Computational redesign of a minibinder against the bacterial ribosomal protein uS8

The most distinctive residue of this site is a methionine in a loop, an exposed greasy side chain among small neighbours: an asparagine, a glycine and three alanines. It belongs to the small ribosomal subunit protein uS8 from Bacteria, a protein that binds 16S ribosomal RNA. The binder is a minibinder of 63 residues.

Target sequence: MNDKVSDMITRIRNAYLAHKAEVLMPSTKLLASIAKVLVEEKYLKSSELLESPKPTLKLVLNYAGNMAAVSKLRRVSKPGSRIYKKGRELKPILSGMGIAILSTSKGIMTDRTARREKIGGEVLTELW
Starting binder sequence: SEKERKKKEDRAFIEILLERLELVIKEAEKNLKAGDMEFFDIVLKDIRGSIKRIEKYLKAILQ

Structure prediction before any mutation:
């Protein structure tokens, strides 16, 4: 599978379902950037790059007691069915209860940031 | 008790939702200051959604 974002989403979802404190995955610039946005948006508690023996991304999950900070995490754009949106086409996710994460020419950002920057991109995932 | 544990969890989740709401409010401020009134309107809808989600958990606590 060449879809590292789908793998990341699956690993995060499974880790939350198993009530794990953290999850590990091979690191890439793309995944690290997605993780940074998730931490900033309060869907993850923290992220850390571990260098040895291979670059590994450590994500600390965010919980309210036993309740996961993520209720749903959906892959949007996939290999074979890419989904692109212009900034002006971005609407509230789940009636304002969530966010979308986009890959744009200016980097990985939320739907709110992409709309404000008036930039479009590939919609990677939606979550709430 | 399980009922009291659930209420504590719901209260803690509201704290997370409030942190997220603060981010959305800051985005509304940025759009307002920039004069982007169409985007300001969209972000106001995001704020409404965030509040509705908080109210859902609050109702569960108050039962």
């Amino acid at each position: 599978m060449n879809d590292k974002v789908s793998d990341m989403i699956t690993r995060i979802r499974n880790a939350y379902l198993a009530h794990k404190a953290e999850v590990l995955m091979p690191s890439t610039k793309l995944l690290a950037s997605i993780a940074k946005v998730l931490v900033e948006e309060k869907y993850l508690k923290s992220s850390e790059l571990l260098e040895s023996p291979k670059p590994t991304l450590k994500l600390v999950l965010n919980y309210a007691g036993n309740m996961a900070a993520v209720s749903k995490l959906r892959r949007v754009s996939k290999p074979g069915s890419r989904i692109y949106k212009k900034g002006r086409e971005l609407k509230p996710i789940l009636s304002g209860m969530g966010i979308a994460i986009l890959s744009t020419s200016k980097g990985i950002m939320t739907d709110r940031t992409a709309r404000r920057e008036k930039i479009g991109g590939e919609v990677l995932t939606e979550l709430w | 008790s399980e009922k009291e544990r659930k209420k504590k969890e719901d209260r803690a989740f509201i704290e997370i939702l409030l942190e997220r709401l603060e981010l959305v409010i800051k985005e509304a401020e940025k759009n307002l200051k920039a004069g982007d009134m169409e985007f300001f309107d969209i972000v106001l809808k995001d704020i409404r959604g965030s509040i509705k989600r908080i109210e859902k958990y609050l109702k569960a606590i108050l039962q």

The methionine is M67 of the target, in the loop running from N62 to A69. Around it lie three other surfaces: the acidic pair E40 and E41 with K42 and Y43; a basic helix carrying R112, R115 and R116, with K118 just beyond; and a second loop containing P92, G96 and M97. The binder's helix 1 covers the methionine loop with E9, A12, F13 and I16, then passes E41 and K42 with L23, E19 and R20, and reaches R116 with E27 and K30. Its helix 2 places I42, D46, S50 and R53 along the second loop. Both the structures and the outcomes below are computed, not measured, so every statement about binding is a prediction.

1. The first design carries D46L/R53W, both in helix 2. Predicted binding is weaker, and the starting design stays in place. D46 rests against P92 and G96 of the target; L46 keeps P92 and exchanges G96 for R112. R53 hydrogen-bonds to S71 and lies against M97 and W128, whereas W53 bonds to the backbone of L94 and loses both S71 and W128. The loss of a polar partner for S71 may contribute, but the two substitutions are not separated here.

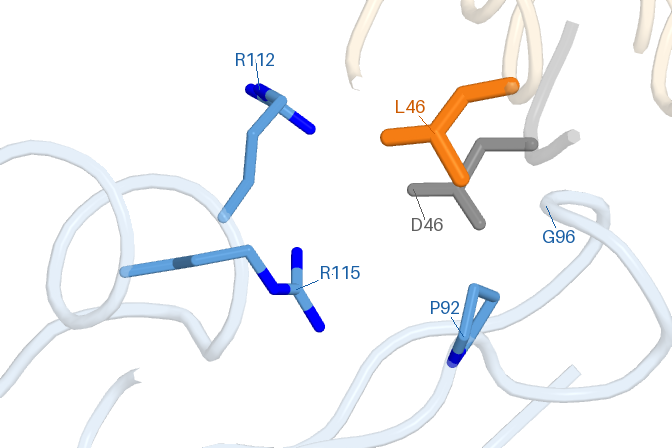
Close-up of D46L with target residues P92, G96, R112 and R115; the old side chain is gray, the new one orange and the target blue. Here and below, any dashes link polar atoms that lie close in one sampled model; the description keeps to bonds found in a majority of the models.

2. The second design makes R53V alone. The modelled interface deteriorates sharply, and the substitution is dropped. R53 of the binder offers charge and length, reaching S71, M97 and W128 of the target. Valine is short and uncharged and cannot hydrogen-bond through its side chain, which probably leaves S71 unsatisfied. The model does not settle on a trustworthy placement for V53, so its own contacts cannot be read.

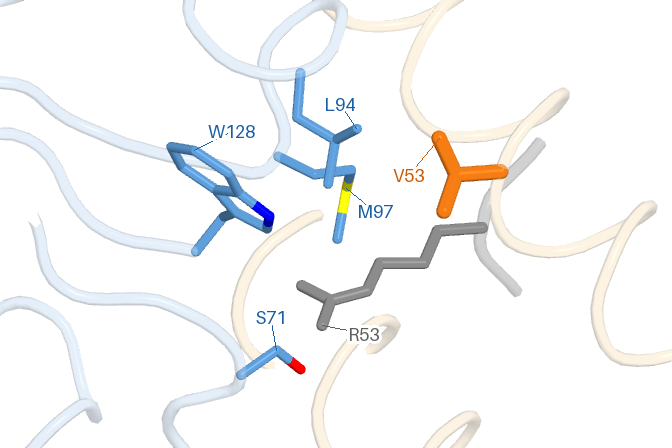
Close-up of R53V with target residues S71, L94, M97 and W128.

3. The third design makes E9D, near the start of helix 1. The modelled interface improves, and D9 is carried forward into the best design so far. E9 hydrogen-bonds to the backbone of N66 and touches that residue; D9 does both and also meets G65. The charge is unchanged and only the length differs, so the shorter acid may simply suit this loop of small residues better. The contacts themselves change little.

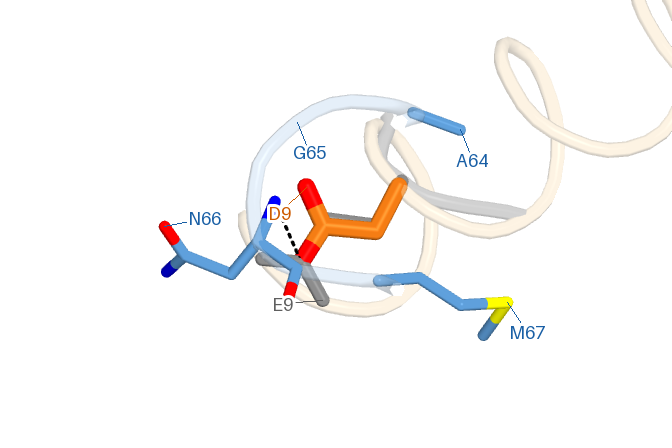
Close-up of E9D with target residues A64, G65, N66 and M67.

4. The fourth design makes F39D in the loop between the binder's helices. Predicted binding is essentially unchanged, and F39 is kept. The phenylalanine lies across R88, R115 and K118 of the target. The aspartate touches only R115 but forms a salt bridge, a pairing of opposite charges, with K118. A plausible reading is that the attraction gained offsets the contact area lost.

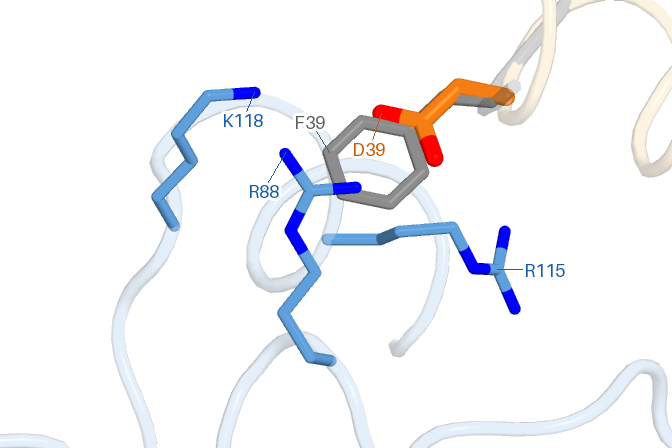
Close-up of F39D with target residues R88, R115 and K118.

5. The fifth design makes D10K in helix 1. Predicted binding is stronger, and K10 joins D9 in the best design so far. D10 has only a marginal contact with M67 of the target, and K10 has no lasting contact at all. The substitution reverses a charge at the edge of the interface, but the contacts do not explain why this helps.

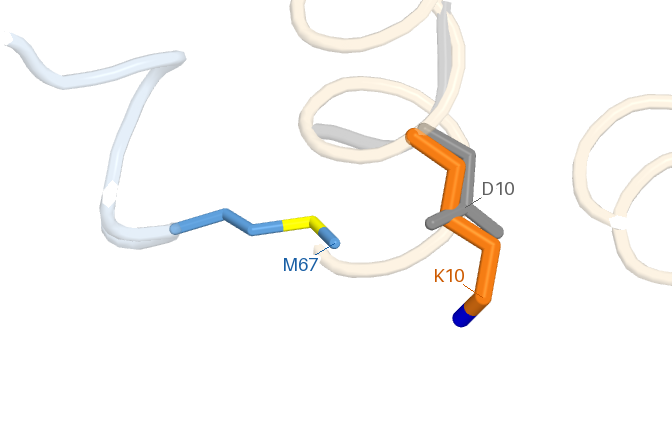
Close-up of D10K with target residue M67.

6. The sixth design combines R5G and E27K, both in helix 1. Predicted binding is much weaker, and neither is kept. R5 only grazes N66, and G5 touches nothing steadily. E27 lies against R112 and R116 and forms a salt bridge with R116; K27 gives that up, pairs with E41 instead and still lies against R112. Placing a positive charge beside a basic helix is a likely cost, although R5G could also contribute.

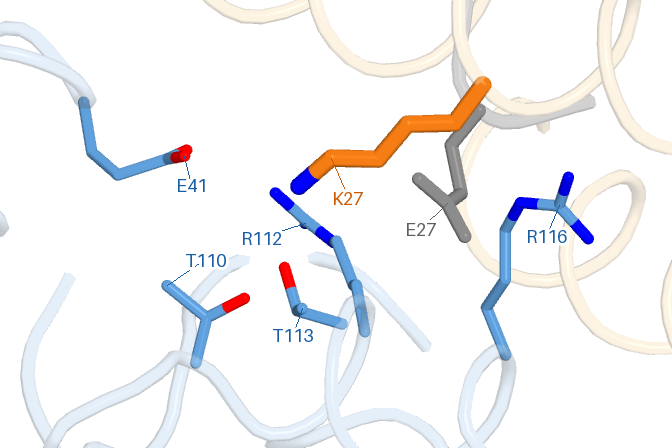
Close-up of E27K with target residues E41, T110, R112, T113 and R116.

7. The seventh design makes D9E, restoring the original glutamate beside K10. The modelled interface deteriorates, and D9 stays. E9 keeps every contact of D9 with G65 and N66 and even adds a hydrogen bond to the side chain of N66. Elsewhere, I16 loses A64 and R53 loses a hydrogen bond to the backbone of M97. The longer acid may fit the loop less well, since an extra bond at N66 does not rescue it.

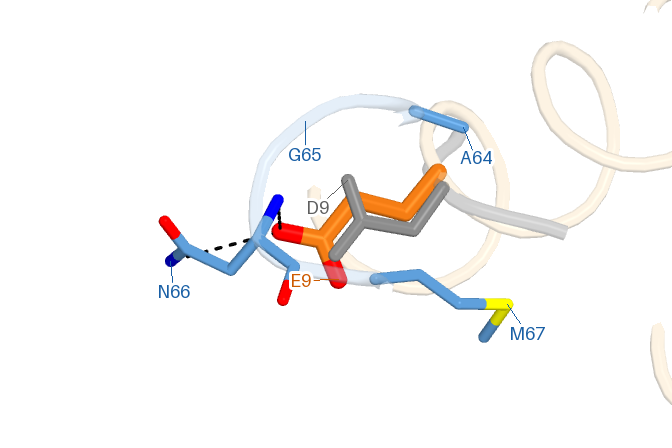
Close-up of D9E with target residues A64, G65, N66 and M67.

8. The eighth design makes A12E, in helix 1 opposite A64. The outcome is about level with the best design so far, which is retained. A12 rests on A64; E12 does the same and adds a hydrogen bond to the backbone of G65. Nearby, D9 exchanges its contact with N66 for one with M67. The larger, charged side chain is tolerated in the model, but its new bond brings no visible benefit.

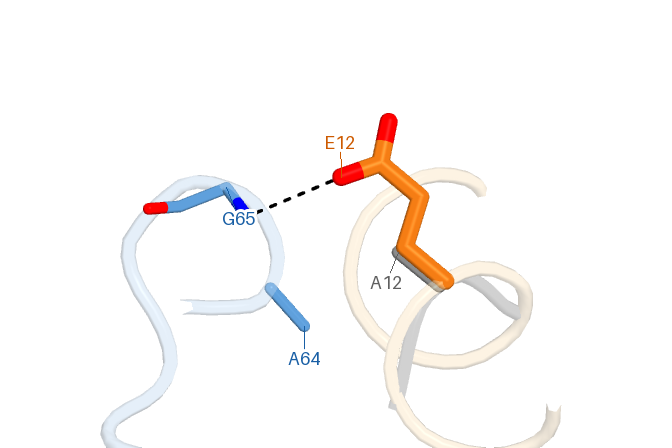
Close-up of A12E with target residues A64 and G65.

9. The ninth design combines D9N and E27V. The modelled interface deteriorates strongly, and both are discarded. N9 keeps the hydrogen bond to the backbone of N66 and exchanges G65 for M67. V27 still touches R112 but loses R116 and the salt bridge to it. Each substitution removes a negative charge, and at position 27 that charge faces two arginines of the target, so its loss there is a probable factor. The pair leaves the shares unresolved.

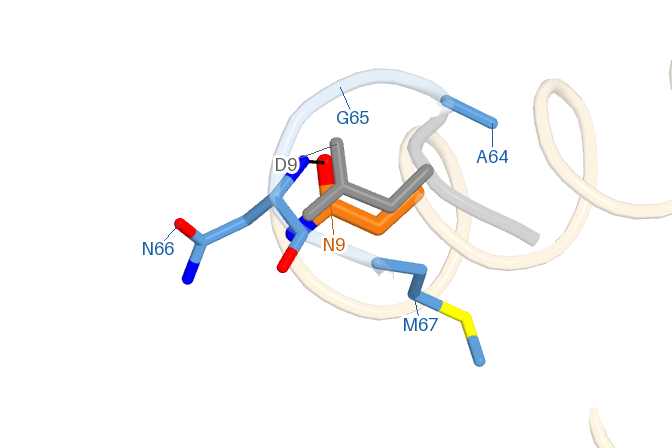
Close-up of D9N with target residues A64, G65, N66 and M67.

10. The tenth design combines F13D and I16A, on the face of helix 1 that covers the methionine loop. Predicted binding is far weaker, and the best design so far is unchanged. F13 fills the space over A64, M67 and A69 of the target, while I16 rests on A64. Neither replacement is placed reliably by the model. Aspartate puts a charge against a greasy patch and alanine offers less surface, so both could plausibly hurt.

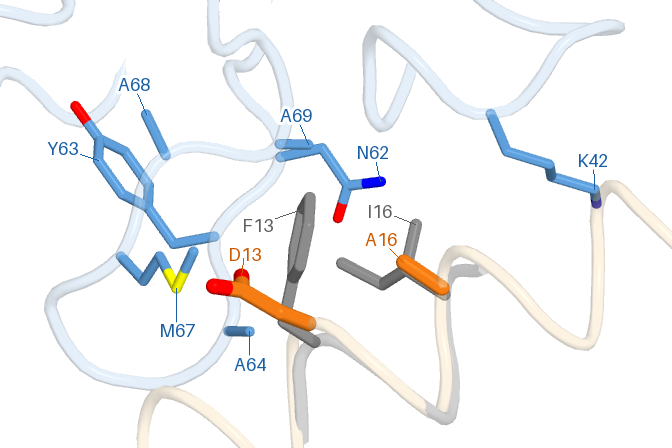
Close-up of F13D and I16A, the variant laid onto the earlier design's pose, with target residues K42, N62, Y63, A64, M67, A68 and A69.

11. The eleventh design combines A12F in helix 1 and I42Y in helix 2. Predicted binding is weaker, and both are dropped. F12 touches only A64, exactly as A12 does. Y42 gains a good deal: beyond the P92 and R115 that I42 covers, it reaches K91 and R112 and hydrogen-bonds to D111. Meanwhile E19 loses K42 and K30 loses R116. The bulk of F12 may disturb helix 1, but the pair does not show which substitution is responsible.

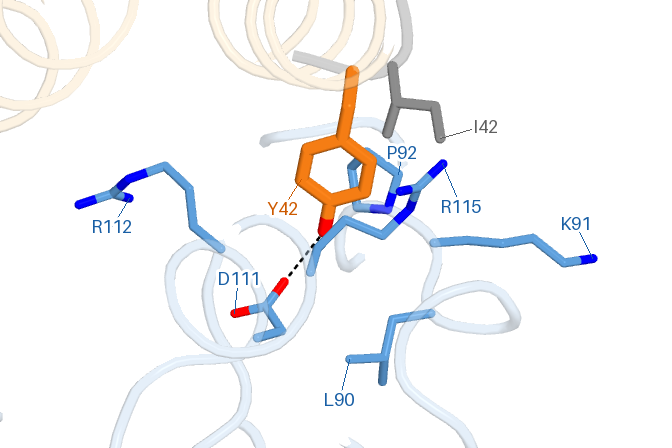
Close-up of I42Y with target residues L90, K91, P92, D111, R112 and R115.

12. The twelfth design combines F39D, now beside K10, with D46R. The modelled interface improves, and both join the best design so far. D39 touches R115 and forms a salt bridge with it. R46 leaves P92 and G96 for R112, and sits near the like-charged R115. R20 also gains a hydrogen bond to the backbone of E41. An acid facing arginine is easy to rationalise; R46 among arginines is not, and the contacts do not explain its part. F39D made little difference alone, which hints that D46R or the combination matters.

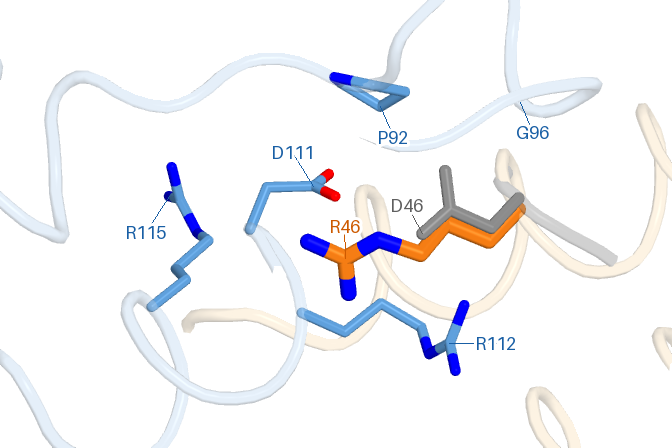
Close-up of D46R with target residues P92, G96, D111, R112 and R115.

13. The thirteenth design makes F13E alone. The modelled interface deteriorates severely, and F13 remains. As before, the phenylalanine covers A64, M67 and A69 of the target, and the model finds no dependable position for its acidic replacement. Burying a charge against methionine and alanine is unfavourable, which is the likely reason. Here no second substitution shares the blame.

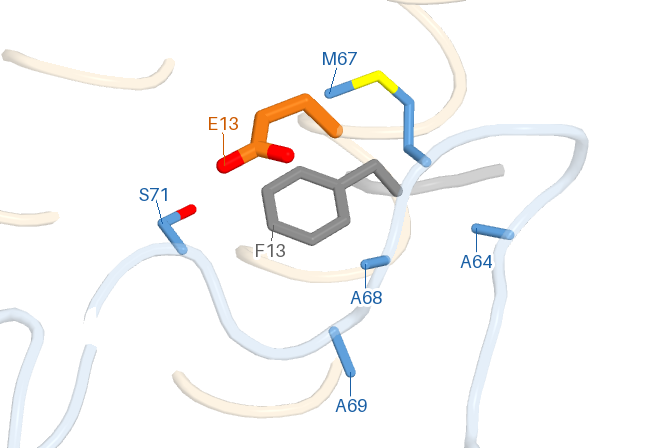
Close-up of F13E with target residues A64, M67, A68, A69 and S71.

14. The fourteenth design makes R46F in helix 2. Predicted binding is weaker, and R46 stays. R46 lies on R112 with R115 close by; F46 keeps R112, regains P92 and removes the like-charge approach to R115. E27 also gains a hydrogen bond to T113. On contacts alone F46 looks at least as good, so they do not account for the result.

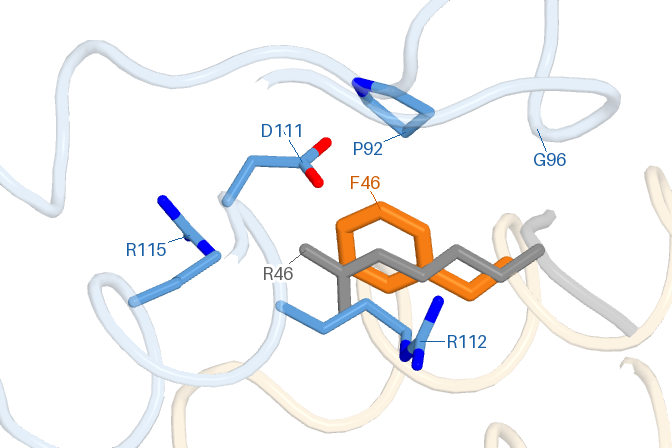
Close-up of R46F with target residues P92, G96, D111, R112 and R115.

15. The fifteenth design makes L23D, midway along helix 1. Predicted binding falls steeply, and L23 is retained. L23 rests on E41 of the target. D23 forms a salt bridge with K42 but brings its negative charge close to that of E41, and this repulsion probably contributes. Contacts from K30 and N31 to R116, and from D39 to R115, also disappear, while R46 gains a salt bridge with D111.

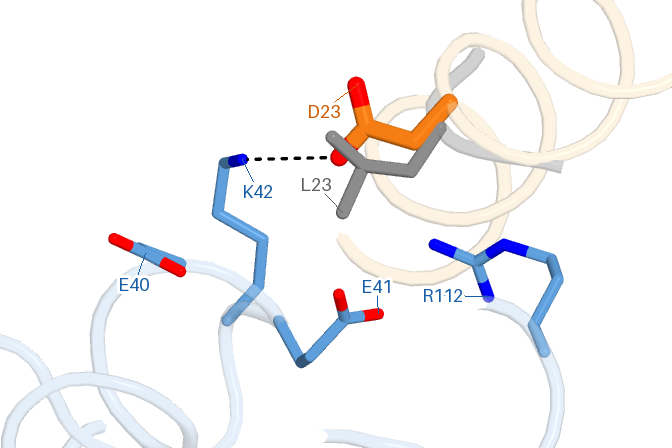
Close-up of L23D with target residues E40, E41, K42 and R112.

16. The sixteenth design combines A12D and K30I, both in helix 1. The modelled interface deteriorates, and neither is adopted. D12 still rests on A64. K30 lies on R116 despite the matching charge, and I30 keeps that contact without the repulsion. New salt bridges, D39 with K118 and R46 with D111, do not compensate. R20 loses its bond to the backbone of E41, and V24 loses R112. The contacts leave the cause open between the two substitutions.

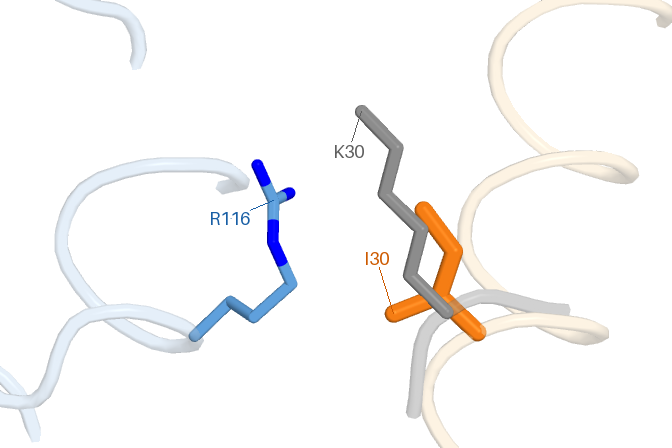
Close-up of K30I with target residue R116.

17. The seventeenth design combines E15K in helix 1 and K59R in helix 2. Predicted binding is nearly identical, and the best design so far stands. Neither position has steady contact with the target before or after. One substitution reverses a charge and the other preserves it, and both appear to lie outside the working interface.

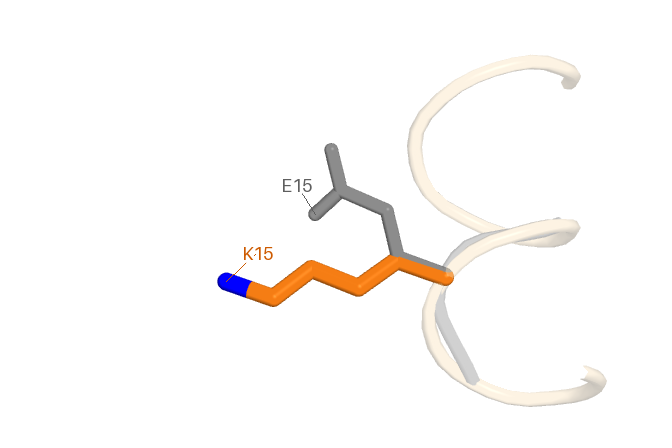
Close-up of E15K, where no target residue is close enough to be drawn.

18. The eighteenth design makes S50N in helix 2. The outcome is practically the same, and S50 is kept. The serine only grazes G96 of the target, while the longer asparagine hydrogen-bonds to the backbone of G96. That added bond does not translate into a predicted gain.

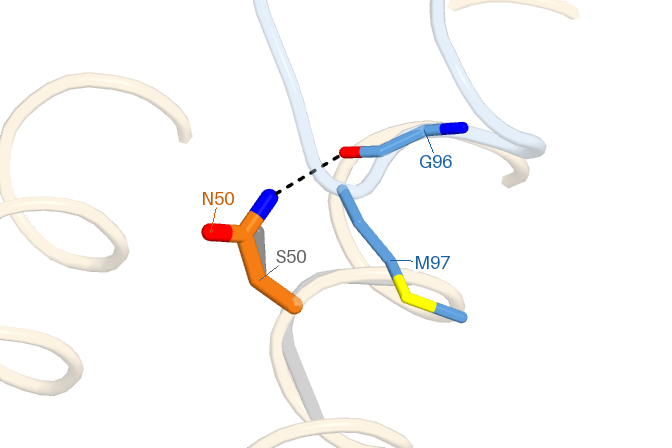
Close-up of S50N with target residues G96 and M97.

19. The nineteenth design makes E38A in the loop between the helices. Predicted binding barely moves, and E38 is kept. The glutamate has a slight contact with K118 of the target, and the alanine has none. The opposite charges evidently contribute little here, perhaps because the contact is so marginal.

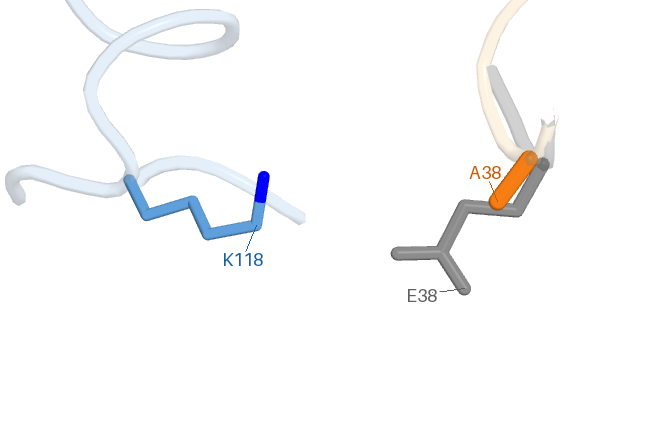
Close-up of E38A with target residue K118.

The best design overall is the one from the twelfth trial, which carries E9D/D10K/F39D/D46R. Its predicted binding is far stronger than that of the starting design, and its modelled interface is confident.

Final binder sequence: SEKERKKKDKRAFIEILLERLELVIKEAEKNLKAGDMEDFDIVLKRIRGSIKRIEKYLKAILQ

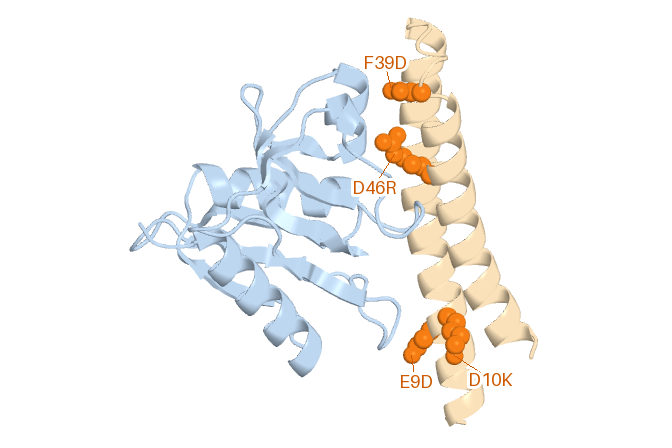
The whole final complex, with the target pale blue, the binder pale orange and the side chains that differ from the start as orange spheres.

What this target wants from a binder, as far as the predictions go, begins at the methionine loop. They favour a large, greasy side chain at position 13, over A64, M67 and A69; acids there fail badly, once alone and once beside I16A. At position 9 they favour aspartate, whose side chain bonds to the backbone of N66, over the longer glutamate. Asparagine also looks poor, but was tried only together with E27V. At position 12, alanine is sufficient: glutamate is neutral, while phenylalanine and aspartate appear only in weaker pairs.

Further along, the predictions favour leucine at position 23, and an acid there, close to E41, is best avoided. Facing R112 and R116, a glutamate at position 27 is the safer choice, since both designs that lose it are much weaker, although each carries a second substitution. In helix 2, R53 should keep its reach to S71: valine is heavily penalised, and tryptophan is weaker in company with D46L.

Two preferences are less well understood. Arginine at position 46 is favoured over phenylalanine despite its basic surroundings, and its gain over aspartate was seen only together with F39D. Lysine at position 10 helps without a steady contact. Finally, an added hydrogen bond is no guarantee of improvement, as E9, E12 and N50 all show. The predictions reward keeping the greasy contact at M67 and the matched charges at the arginines more consistently than they reward collecting extra bonds.